Target, a bacterial SDR family NAD(P)-dependent oxidoreductase (possibly one domain of it): MRFEGKLALVTGGRSGIGKAVADRLRDEGARVFTAQRGDDLDHESISADLADPDAPAQVVSRVIEAGGRLDVLVNNAGVCGRPASRR

Starting binder, a nanobody: QVQLVESGGGLVRTGGSLRLSCAASGSVLSKNIVKWYRQAPGLQREWIATITRRGKVTYASSVEGRFTGSRENEETVYLYLNNLEPEDTAVYYCEVFVKSDFRTYWGQGTQVTVSS

This is the structural model for those sequences.
């Protein structure tokens, strides 16, 4: 499997595009954690308020504590701490 | 305290089937994703299946099509092992990451032995 033996974190992975990414990584053999405020019934998850600028580092630390590594990070949650891009 | 107990292992001939159980009291299994691993002598522990809280199951390619995971109730999940081969001989474990404890728990394992 393409991601067998890898550990991935997908922010905002309980729904929408993030869920599709998390599901695909899992189906390709990854151990997948998601991080968001809400509960995730389809993935191992960490509750975090990603509007908090310290939350990303805390989530990564918790993933490493729980799973022993982090190989893939998908930052899907475009929440607080960065202004939205203008077009 | 979280305790996971596997059962249902045994000696079976090639082509045979077994049903493994993973049991835990309370809502430990229903509130968390459950994984199955196995470890053959002298090898690293191998992931073989993940059962989501909704009951969707993802399998390692080595067992896909032969093994089926399912949830029975709040306190029990199953792993059905079909078309067993000698290479499936291992100790089988269930594993749960308990979000509220922030800890991974393992059962004691149940031995599966497949004779040729």
């Amino acid at each position: 499997m393409r991601f067998e033996g890898k550990l991935a974190l997908v922010t905002g992975g309980r729904s929408g595009i993030g869920k599709a990414v998390a599901d695909r990584l899992r189906d390709e053999g990854a151990r997948v954690f998601t991080a968001q405020r809400g509960d995730d019934l389809d993935h191992e998850s960490i509750s975090a308020d990603l509007a908090d600028p310290d939350a990303p580092a805390q989530v990564v630390s918790r993933v490493i504590e729980a799973g022993g590594r982090l190989d893939v990070l998908v930052n899907n949650a475009g929440v607080c701490g960065r202004p939205a891009s203008r077009r | 305290q979280v305790q996971l107990v596997e059962s249902g292992g045994g000696l079976v001939r090639t082509g045979g089937s077994l049903r493994l159980s993973c049991a835990a009291s309370g809502s430990v299994l229903s509130k968390n994703i459950v994984k199955w691993y196995r470890q053959a002598p002298g090898l690293q522990r191998e992931w073989i299946a993940t059962i989501t809280r909704r009951g969707k199951v993802t399998y390692a390619s080595s067992v896909e099509g032969r093994f089926t995971g399912s949830r029975e109730n709040e306190e029990t999940v199953y792993l059905y092992l079909n078309n067993l081969e000698p290479e499936d001989t291992a100790v089988y474990y269930c594993e749960v990451f308990v979000k509220s404890d922030f800890r991974t728990y393992w059962g004691q394992g149940t031995q599966v032995t497949v004779s040729s």

The site spans a sheet of the target (Arg31, Phe33, Glu44 to Ser47), an acidic loop (Asp39 to His43) and flanking helices (Arg26 and Asp27; Arg62, Glu65 and Ala66). The binder's CDR1 meets the sheet, CDR2 reaches the loop and Arg26, and CDR3 extends across the sheet to Arg62.

All structures and outcomes here are a model's predictions, plausible but not measured. Residues are numbered sequentially along each chain, not by an antibody scheme. Every mutation is made in the binder and compared with the baseline, the best design so far.

## Design 1: position 103

How does Arg103 to Lys, in CDR3, alter the interaction with the target?

Result: The predicted interaction is essentially unaltered. Neither side chain makes a steady target contact, and both are positive, so the interface has little reason to change. The starting binder remains the baseline.

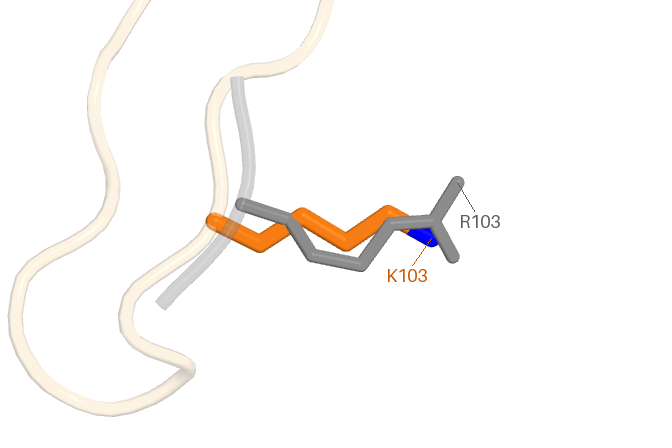
Arg103 to Lys, with the old side chain gray and the new one orange; target residues, blue in these close-ups, are too distant to appear. Only one of the repeated predictions is pictured each time, with dashes for its possible hydrogen bonds; the discussion ignores those that don't recur across predictions.

## Design 2: position 52

If the binder carried Thr52 to Lys, in CDR2, would it be predicted to bind more strongly?

Result: No, predicted binding weakens sharply. Thr52 rests against the target's Asp42, whereas the mutant has no reliable placement on the target. Lysine might seem a good partner for aspartate, but its long chain may not fit where the compact threonine sits. Thr52 stays.

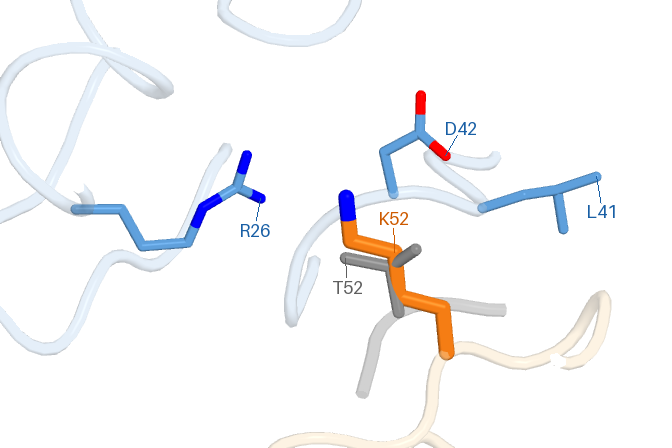
Thr52 to Lys, with the target's Arg26, Leu41 and Asp42.

## Design 3: positions 58 and 104

Relative to the baseline, would Thr58 to Ser with Thr104 to Asn be expected to raise or lower binding?

Result: Lower it greatly, the model predicts. In CDR2, Thr58 hydrogen-bonds to the target's Arg26 and lies against Arg26 and Asp27. In CDR3, Thr104 only grazes the target's Arg31 and Ala66. The mutant's binding position is uncertain, and this pair alone cannot show which change is responsible. Neither is kept.

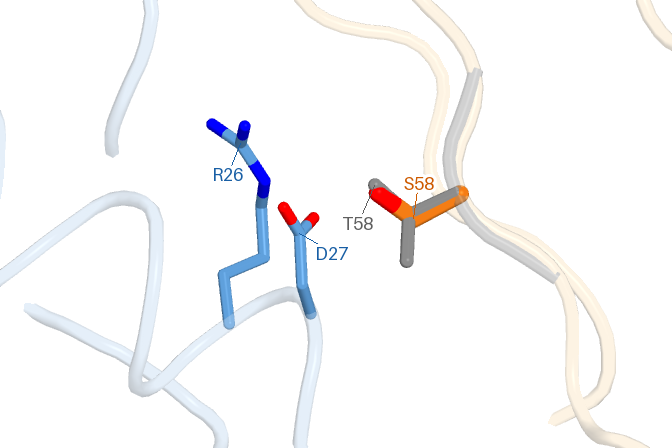
Thr58 to Ser, laid onto the baseline's pose, with the target's Arg26 and Asp27.

## Design 4: positions 97 and 104

What do Phe97 to Val and Thr104 to Met, both in CDR3, do to the interaction?

Result: The predicted interaction is diminished. Phe97 sits against the target's Phe33 and Ala66, a nonpolar patch that suits an aromatic ring. Valine probably covers less of it, though Met104 may also contribute. With no dependable pose, the new contacts are unknown. The baseline stands.

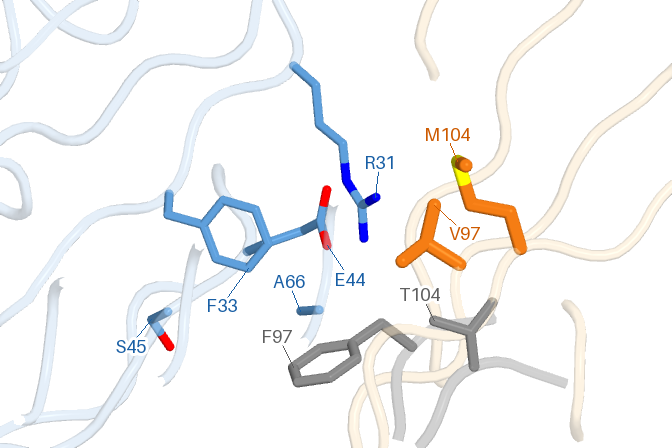
Phe97 to Val and Thr104 to Met, with the target's Arg31, Phe33, Glu44, Ser45 and Ala66.

## Design 5: position 58

Would predicted binding get stronger with Thr58 to Ser alone?

Result: No, it is predicted to become far weaker, and the model cannot place the binder with confidence. Serine keeps threonine's hydroxyl but lacks its methyl group, which may fill space by the target's Arg26 and Asp27 or orient the hydrogen bond. This mutation is enough to account for design 3, leaving Asn104 unjudged. Thr58 stays.

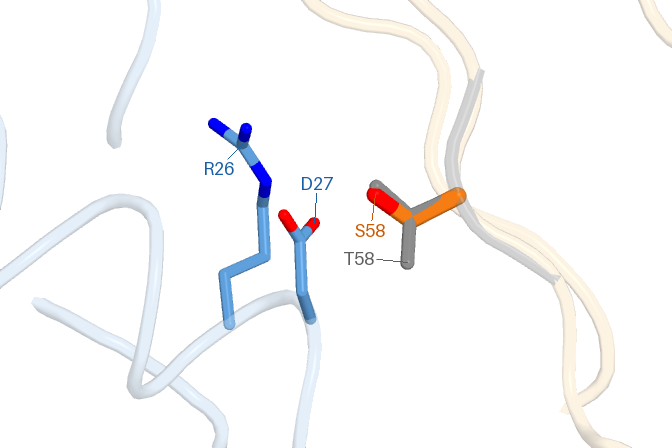
Thr58 to Ser, laid onto the baseline's pose, beside the target's Arg26 and Asp27.

## Design 6: positions 95 and 102

Would Glu95 to Gln with Phe102 to Arg, both in CDR3, raise or lower predicted binding?

Result: Lower it, most likely by a wide margin. Glu95 forms a salt bridge with the target's Arg31, although it also lies near the like-charged Glu44. Phe102 leans on the target's Arg62 and Glu65. Glutamine cannot form the salt bridge, and arginine could be repelled by Arg62. Either might explain why no clear pose emerges, and both are dropped.

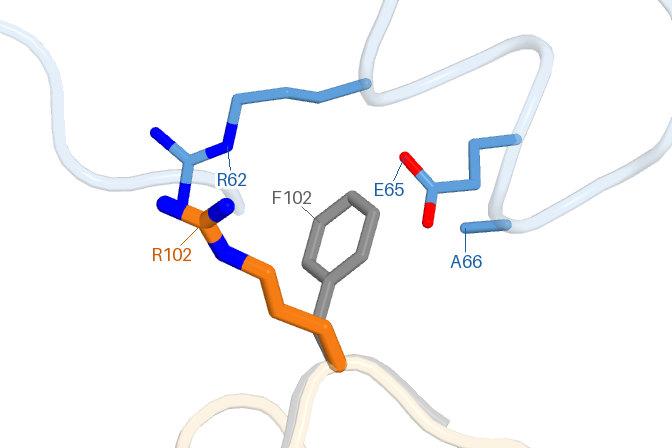
Phe102 to Arg, laid onto the baseline's pose, with the target's Arg62, Glu65 and Ala66.

## Design 7: positions 33 and 104

How do Ile33 to Gln and Thr104 to Phe change the interaction?

Result: The predicted interaction is greatly diminished. Ile33, in CDR1, nestles against the target's His43 and Glu44, and a flexible, polar glutamine may fit there less well. Phenylalanine could also crowd the target's Arg31 and Ala66, which Thr104 just brushes. The mutant has no settled pose, and the two effects cannot be separated. The baseline is unchanged.

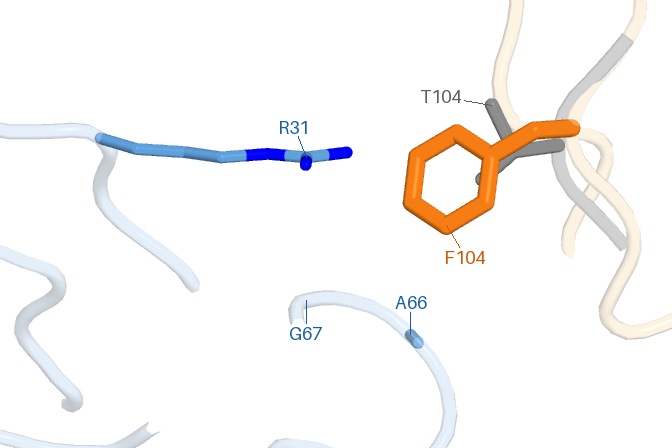
Thr104 to Phe, laid onto the baseline's pose, with the target's Arg31, Ala66 and Gly67.

## Design 8: position 102

If the binder carried Phe102 to Pro, would its modelled binding strengthen?

Result: No, it is expected to weaken. Proline removes the broad ring that lies on the target's Arg62 and Glu65, and it restricts the CDR3 backbone. Either effect could matter, but the binder's placement is too uncertain to tell. Phe102 stays.

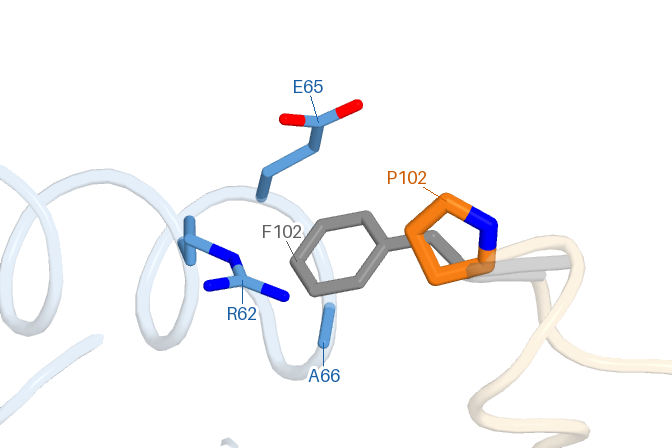
Phe102 to Pro, laid onto the baseline's pose, with the target's Arg62, Glu65 and Ala66.

## Design 9: positions 97 and 102

Against the baseline, would Phe97 to Leu with Phe102 to Glu be expected to raise or lower binding?

Result: Lower it sharply, according to the prediction. The binder gives up two aromatic rings, one on the target's Phe33 and Ala66 and the other on Arg62 and Glu65. Leucine offers no flat face, and glutamate could repel Glu65 even while attracting Arg62. No trustworthy pose is available to check these ideas, and neither mutation is kept.

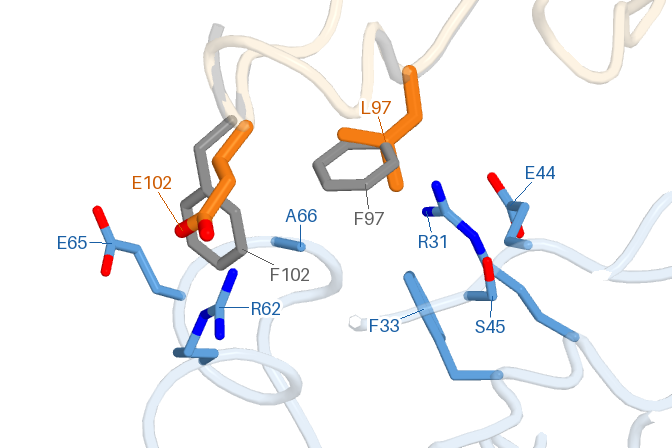
Phe97 to Leu and Phe102 to Glu, laid onto the baseline's pose, with target residues including Phe33, Arg62, Glu65 and Ala66.

## Design 10: positions 97 and 104

What effect do Phe97 to Trp and Thr104 to Asn have on the interaction?

Result: The predicted interaction is enhanced. Trp97 retains phenylalanine's contacts with the target's Phe33 and Ala66, reaches Glu44, and hydrogen-bonds to the backbone of Ser45. Where Thr104 hardly touched, Asn104 hydrogen-bonds to the target's Arg31 and the backbone of Ala66.

Elsewhere, the binder's Ser61 gains a backbone hydrogen bond with the target's Glu4, Lys99 settles against the target's Ser45, and Phe102 leaves the target's Glu65. Tryptophan's larger ring and asparagine's amide both seem to suit this partly polar surface, so neither gets sole credit. This design becomes the baseline.

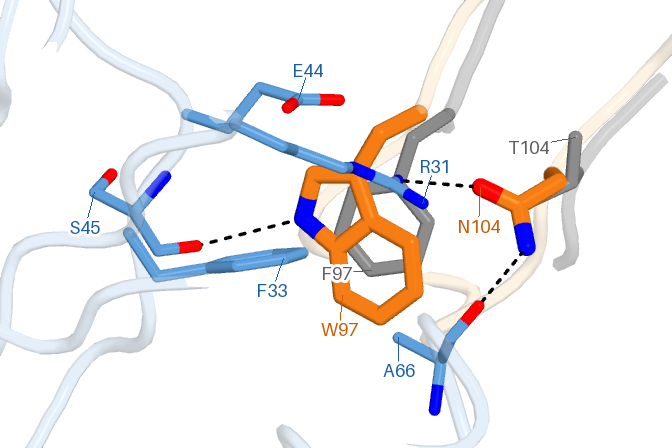
Phe97 to Trp and Thr104 to Asn, with the target's Arg31, Phe33, Glu44, Ser45 and Ala66.

## Design 11: position 32

Would Asn32 to His, in CDR1, make predicted binding stronger?

Result: Yes, it is predicted to get stronger. Neither residue steadily touches the target, so the contacts do not explain the gain. An effect on the shape of CDR1 is possible. His32 joins the baseline.

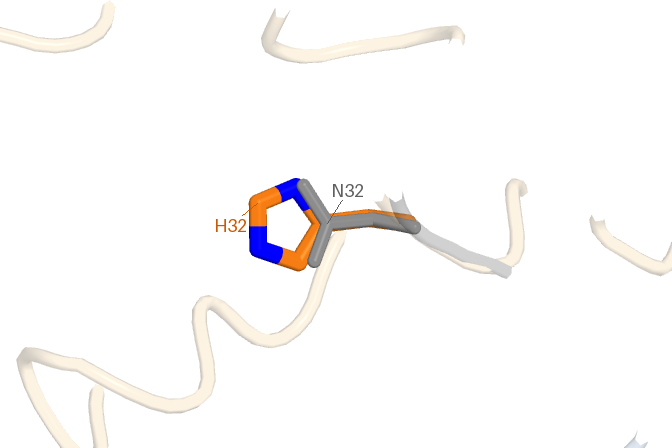
Asn32 to His, with no target residue close enough to be drawn.

## Design 12: position 35

Would Lys35 to Phe, in CDR1, be expected to raise or lower binding?

Result: Raise it, most likely. Lys35 forms a salt bridge with the target's Glu44, but also presses against the positive Arg31. Phe35 lies against both without carrying a charge.

Around it, the binder's Tyr37 gains a hydrogen bond to Arg31, and Glu95 regains its salt bridge with Arg31 and is no longer close to Glu44. Arg54 packs against the target's Asp42, while Asn104 loses its bond to Arg31 and Trp97 its packing on Ser45. Relieving repulsion and adding a ring apparently outweigh the lost salt bridge. Phe35 is carried forward.

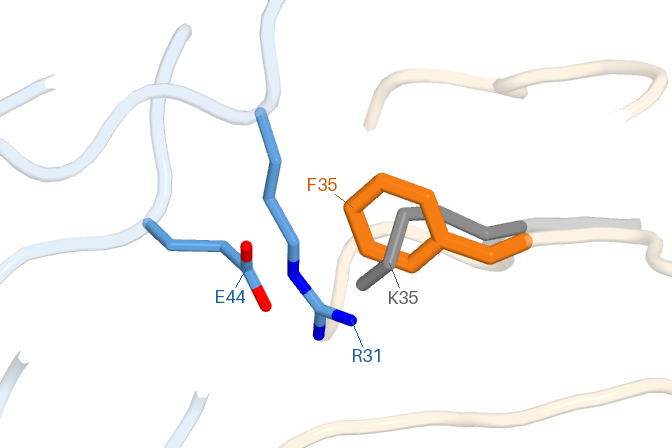
Lys35 to Phe, with the target's Arg31 and Glu44.

## Design 13: position 99

How does Lys99 to Gln, in CDR3, alter the interaction?

Result: The predicted interaction stays about the same. Lys99 forms a salt bridge with the target's Asp39, hydrogen-bonds to Ser45 and Ser47, and rests on Ser45. Gln99 loses Asp39 and Ser47 but stays on Ser45, bonding to both its side chain and its backbone. This exchange seems to compensate, suggesting that the charge is optional. The baseline keeps Lys99.

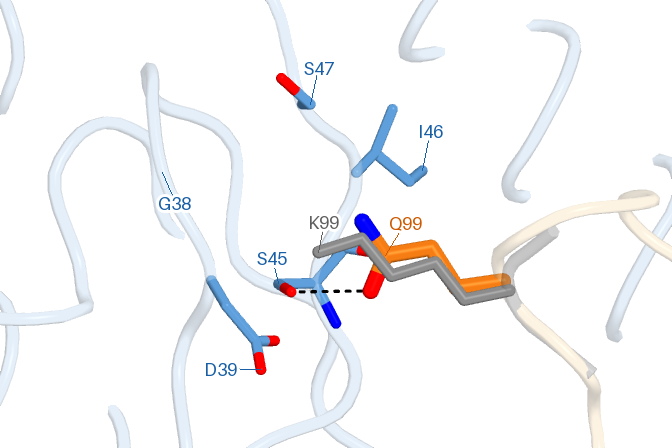
Lys99 to Gln, with target residues including Asp39, Ser45 and Ser47.

## Design 14: position 58

If the binder carried Thr58 to Glu, would it be expected to bind more tightly?

Result: No, predicted binding falls steeply. In the current baseline, Thr58 packs against the target's Asp27. Glu58 reaches Arg26 but forms no salt bridge with it, and brings a negative charge close to Asp27. Repulsion is a likely cause, yet neutral serine also fared badly, so threonine's branched shape probably matters too. Thr58 stays.

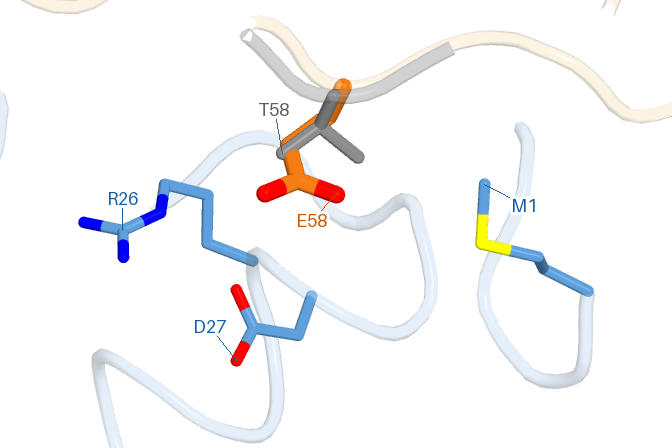
Thr58 to Glu, with the target's Met1, Arg26 and Asp27.

## Design 15: position 102

Relative to the baseline, would Phe102 to Gln raise or lower predicted binding?

Result: Lower it, the model suggests. Gln102 still rests on the target's Arg62 and adds a hydrogen bond to it, while the binder's Trp97 loses contact with the target's Glu44. An aromatic face against arginine may be worth more than that hydrogen bond, which fits the losses in the designs with proline, arginine or glutamate here. Phe102 stays.

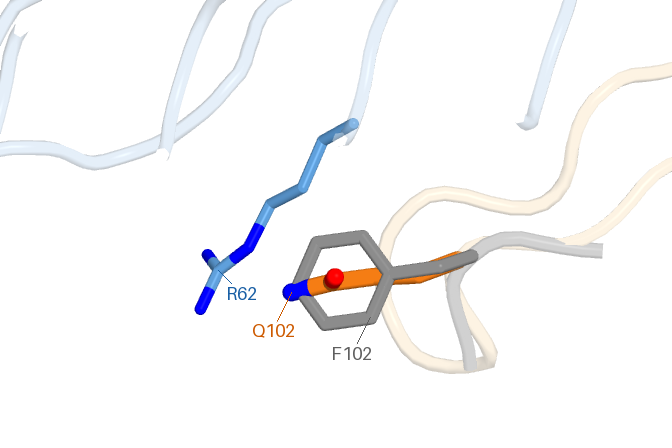
Phe102 to Gln, with the target's Arg62.

## Design 16: positions 35 and 95

What do Phe35 to Tyr and Glu95 to Val do to the interaction?

Result: The predicted interaction is diminished. Tyr35 keeps the packing on the target's Arg31 and Glu44 and adds a hydrogen bond to Glu44. Val95 makes no steady contact, so the salt bridge to Arg31 disappears. The binder's Asn104 regains a hydrogen bond to Arg31, but Tyr37 loses its own, and Lys99 lets go of the target's Ser47.

The missing salt bridge is a plausible cause, consistent with design 6, although position 95 is changed alone in neither. The baseline stands.

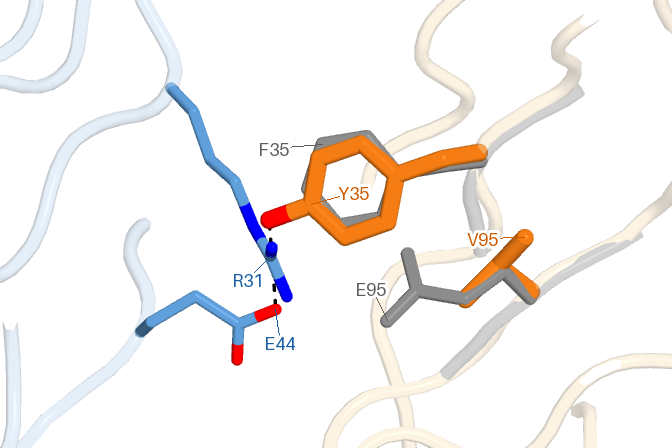
Phe35 to Tyr and Glu95 to Val, with the target's Arg31 and Glu44.

## Design 17: position 54

Would Arg54 to Leu, in CDR2, be expected to strengthen binding?

Result: No, it is predicted to weaken instead. Arg54 lies against the target's Asp42 and forms a salt bridge with it, whereas Leu54 only skims that residue. A shorter, nonpolar side chain appears to offer this acidic loop little. Arg54 stays.

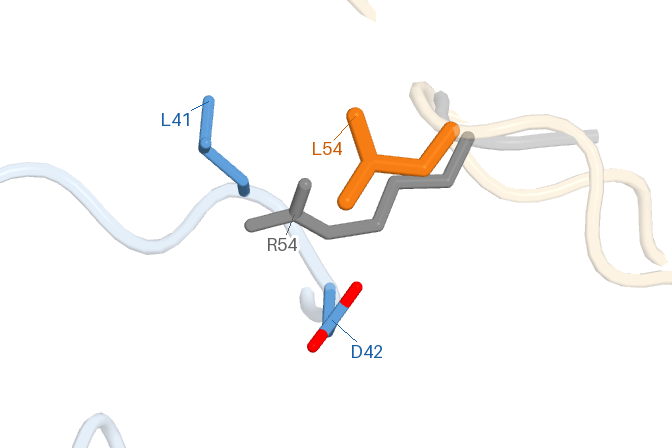
Arg54 to Leu, with the target's Leu41 and Asp42.

## The best design

Design 12 is the best overall, combining Asn32 to His, Lys35 to Phe, Phe97 to Trp and Thr104 to Asn. It is predicted to bind far better than the starting nanobody, and its interface is modelled with confidence.

Final sequence: QVQLVESGGGLVRTGGSLRLSCAASGSVLSKHIVFWYRQAPGLQREWIATITRRGKVTYASSVEGRFTGSRENEETVYLYLNNLEPEDTAVYYCEVWVKSDFRNYWGQGTQVTVSS

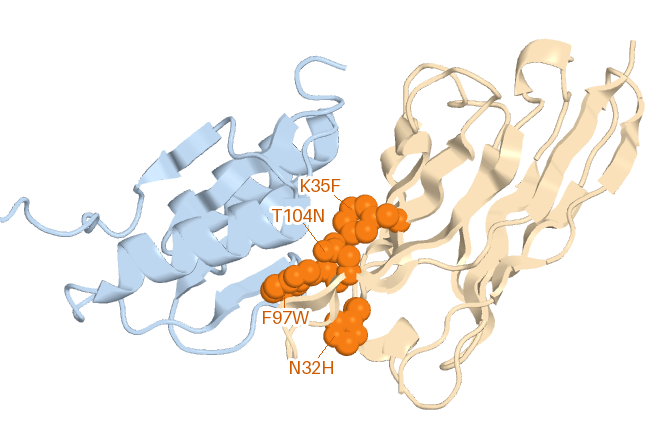
The final complex, with the target pale blue, the binder pale orange and the side chains that differ from the start as orange spheres.

## What this target wants

The predictions favor aromatic side chains across the sheet and its neighboring helix: Phe35 on the target's Arg31 and Glu44, Trp97 on Phe33, Glu44, Ile46 and Ala66, and Phe102 on Arg62. Trp97 is supported only together with Asn104, which bonds to the backbone of Ala66. The binder's Ile33 packs against the target's His43 and Glu44, and its His32 helps for reasons the contacts do not show.

Charges are favored where they meet a clear partner: Glu95 with the target's Arg31, Arg54 with Asp42, and the untested Arg53 with Asp39. Position 99 accepts either lysine or glutamine as a hydrogen-bonding partner for the target's Ser45. In CDR2, the predictions favor compact threonines at 52 and 58, which end up against the target's Arg26 and Asp27.

They argue against a positive charge at 35 beside the target's Arg31, lysine at 52, serine or glutamate at 58, leucine at 54, and giving up the rings at 97 and 102. An added hydrogen bond is no guarantee of better predicted binding when it comes at the cost of a well-placed ring or salt bridge.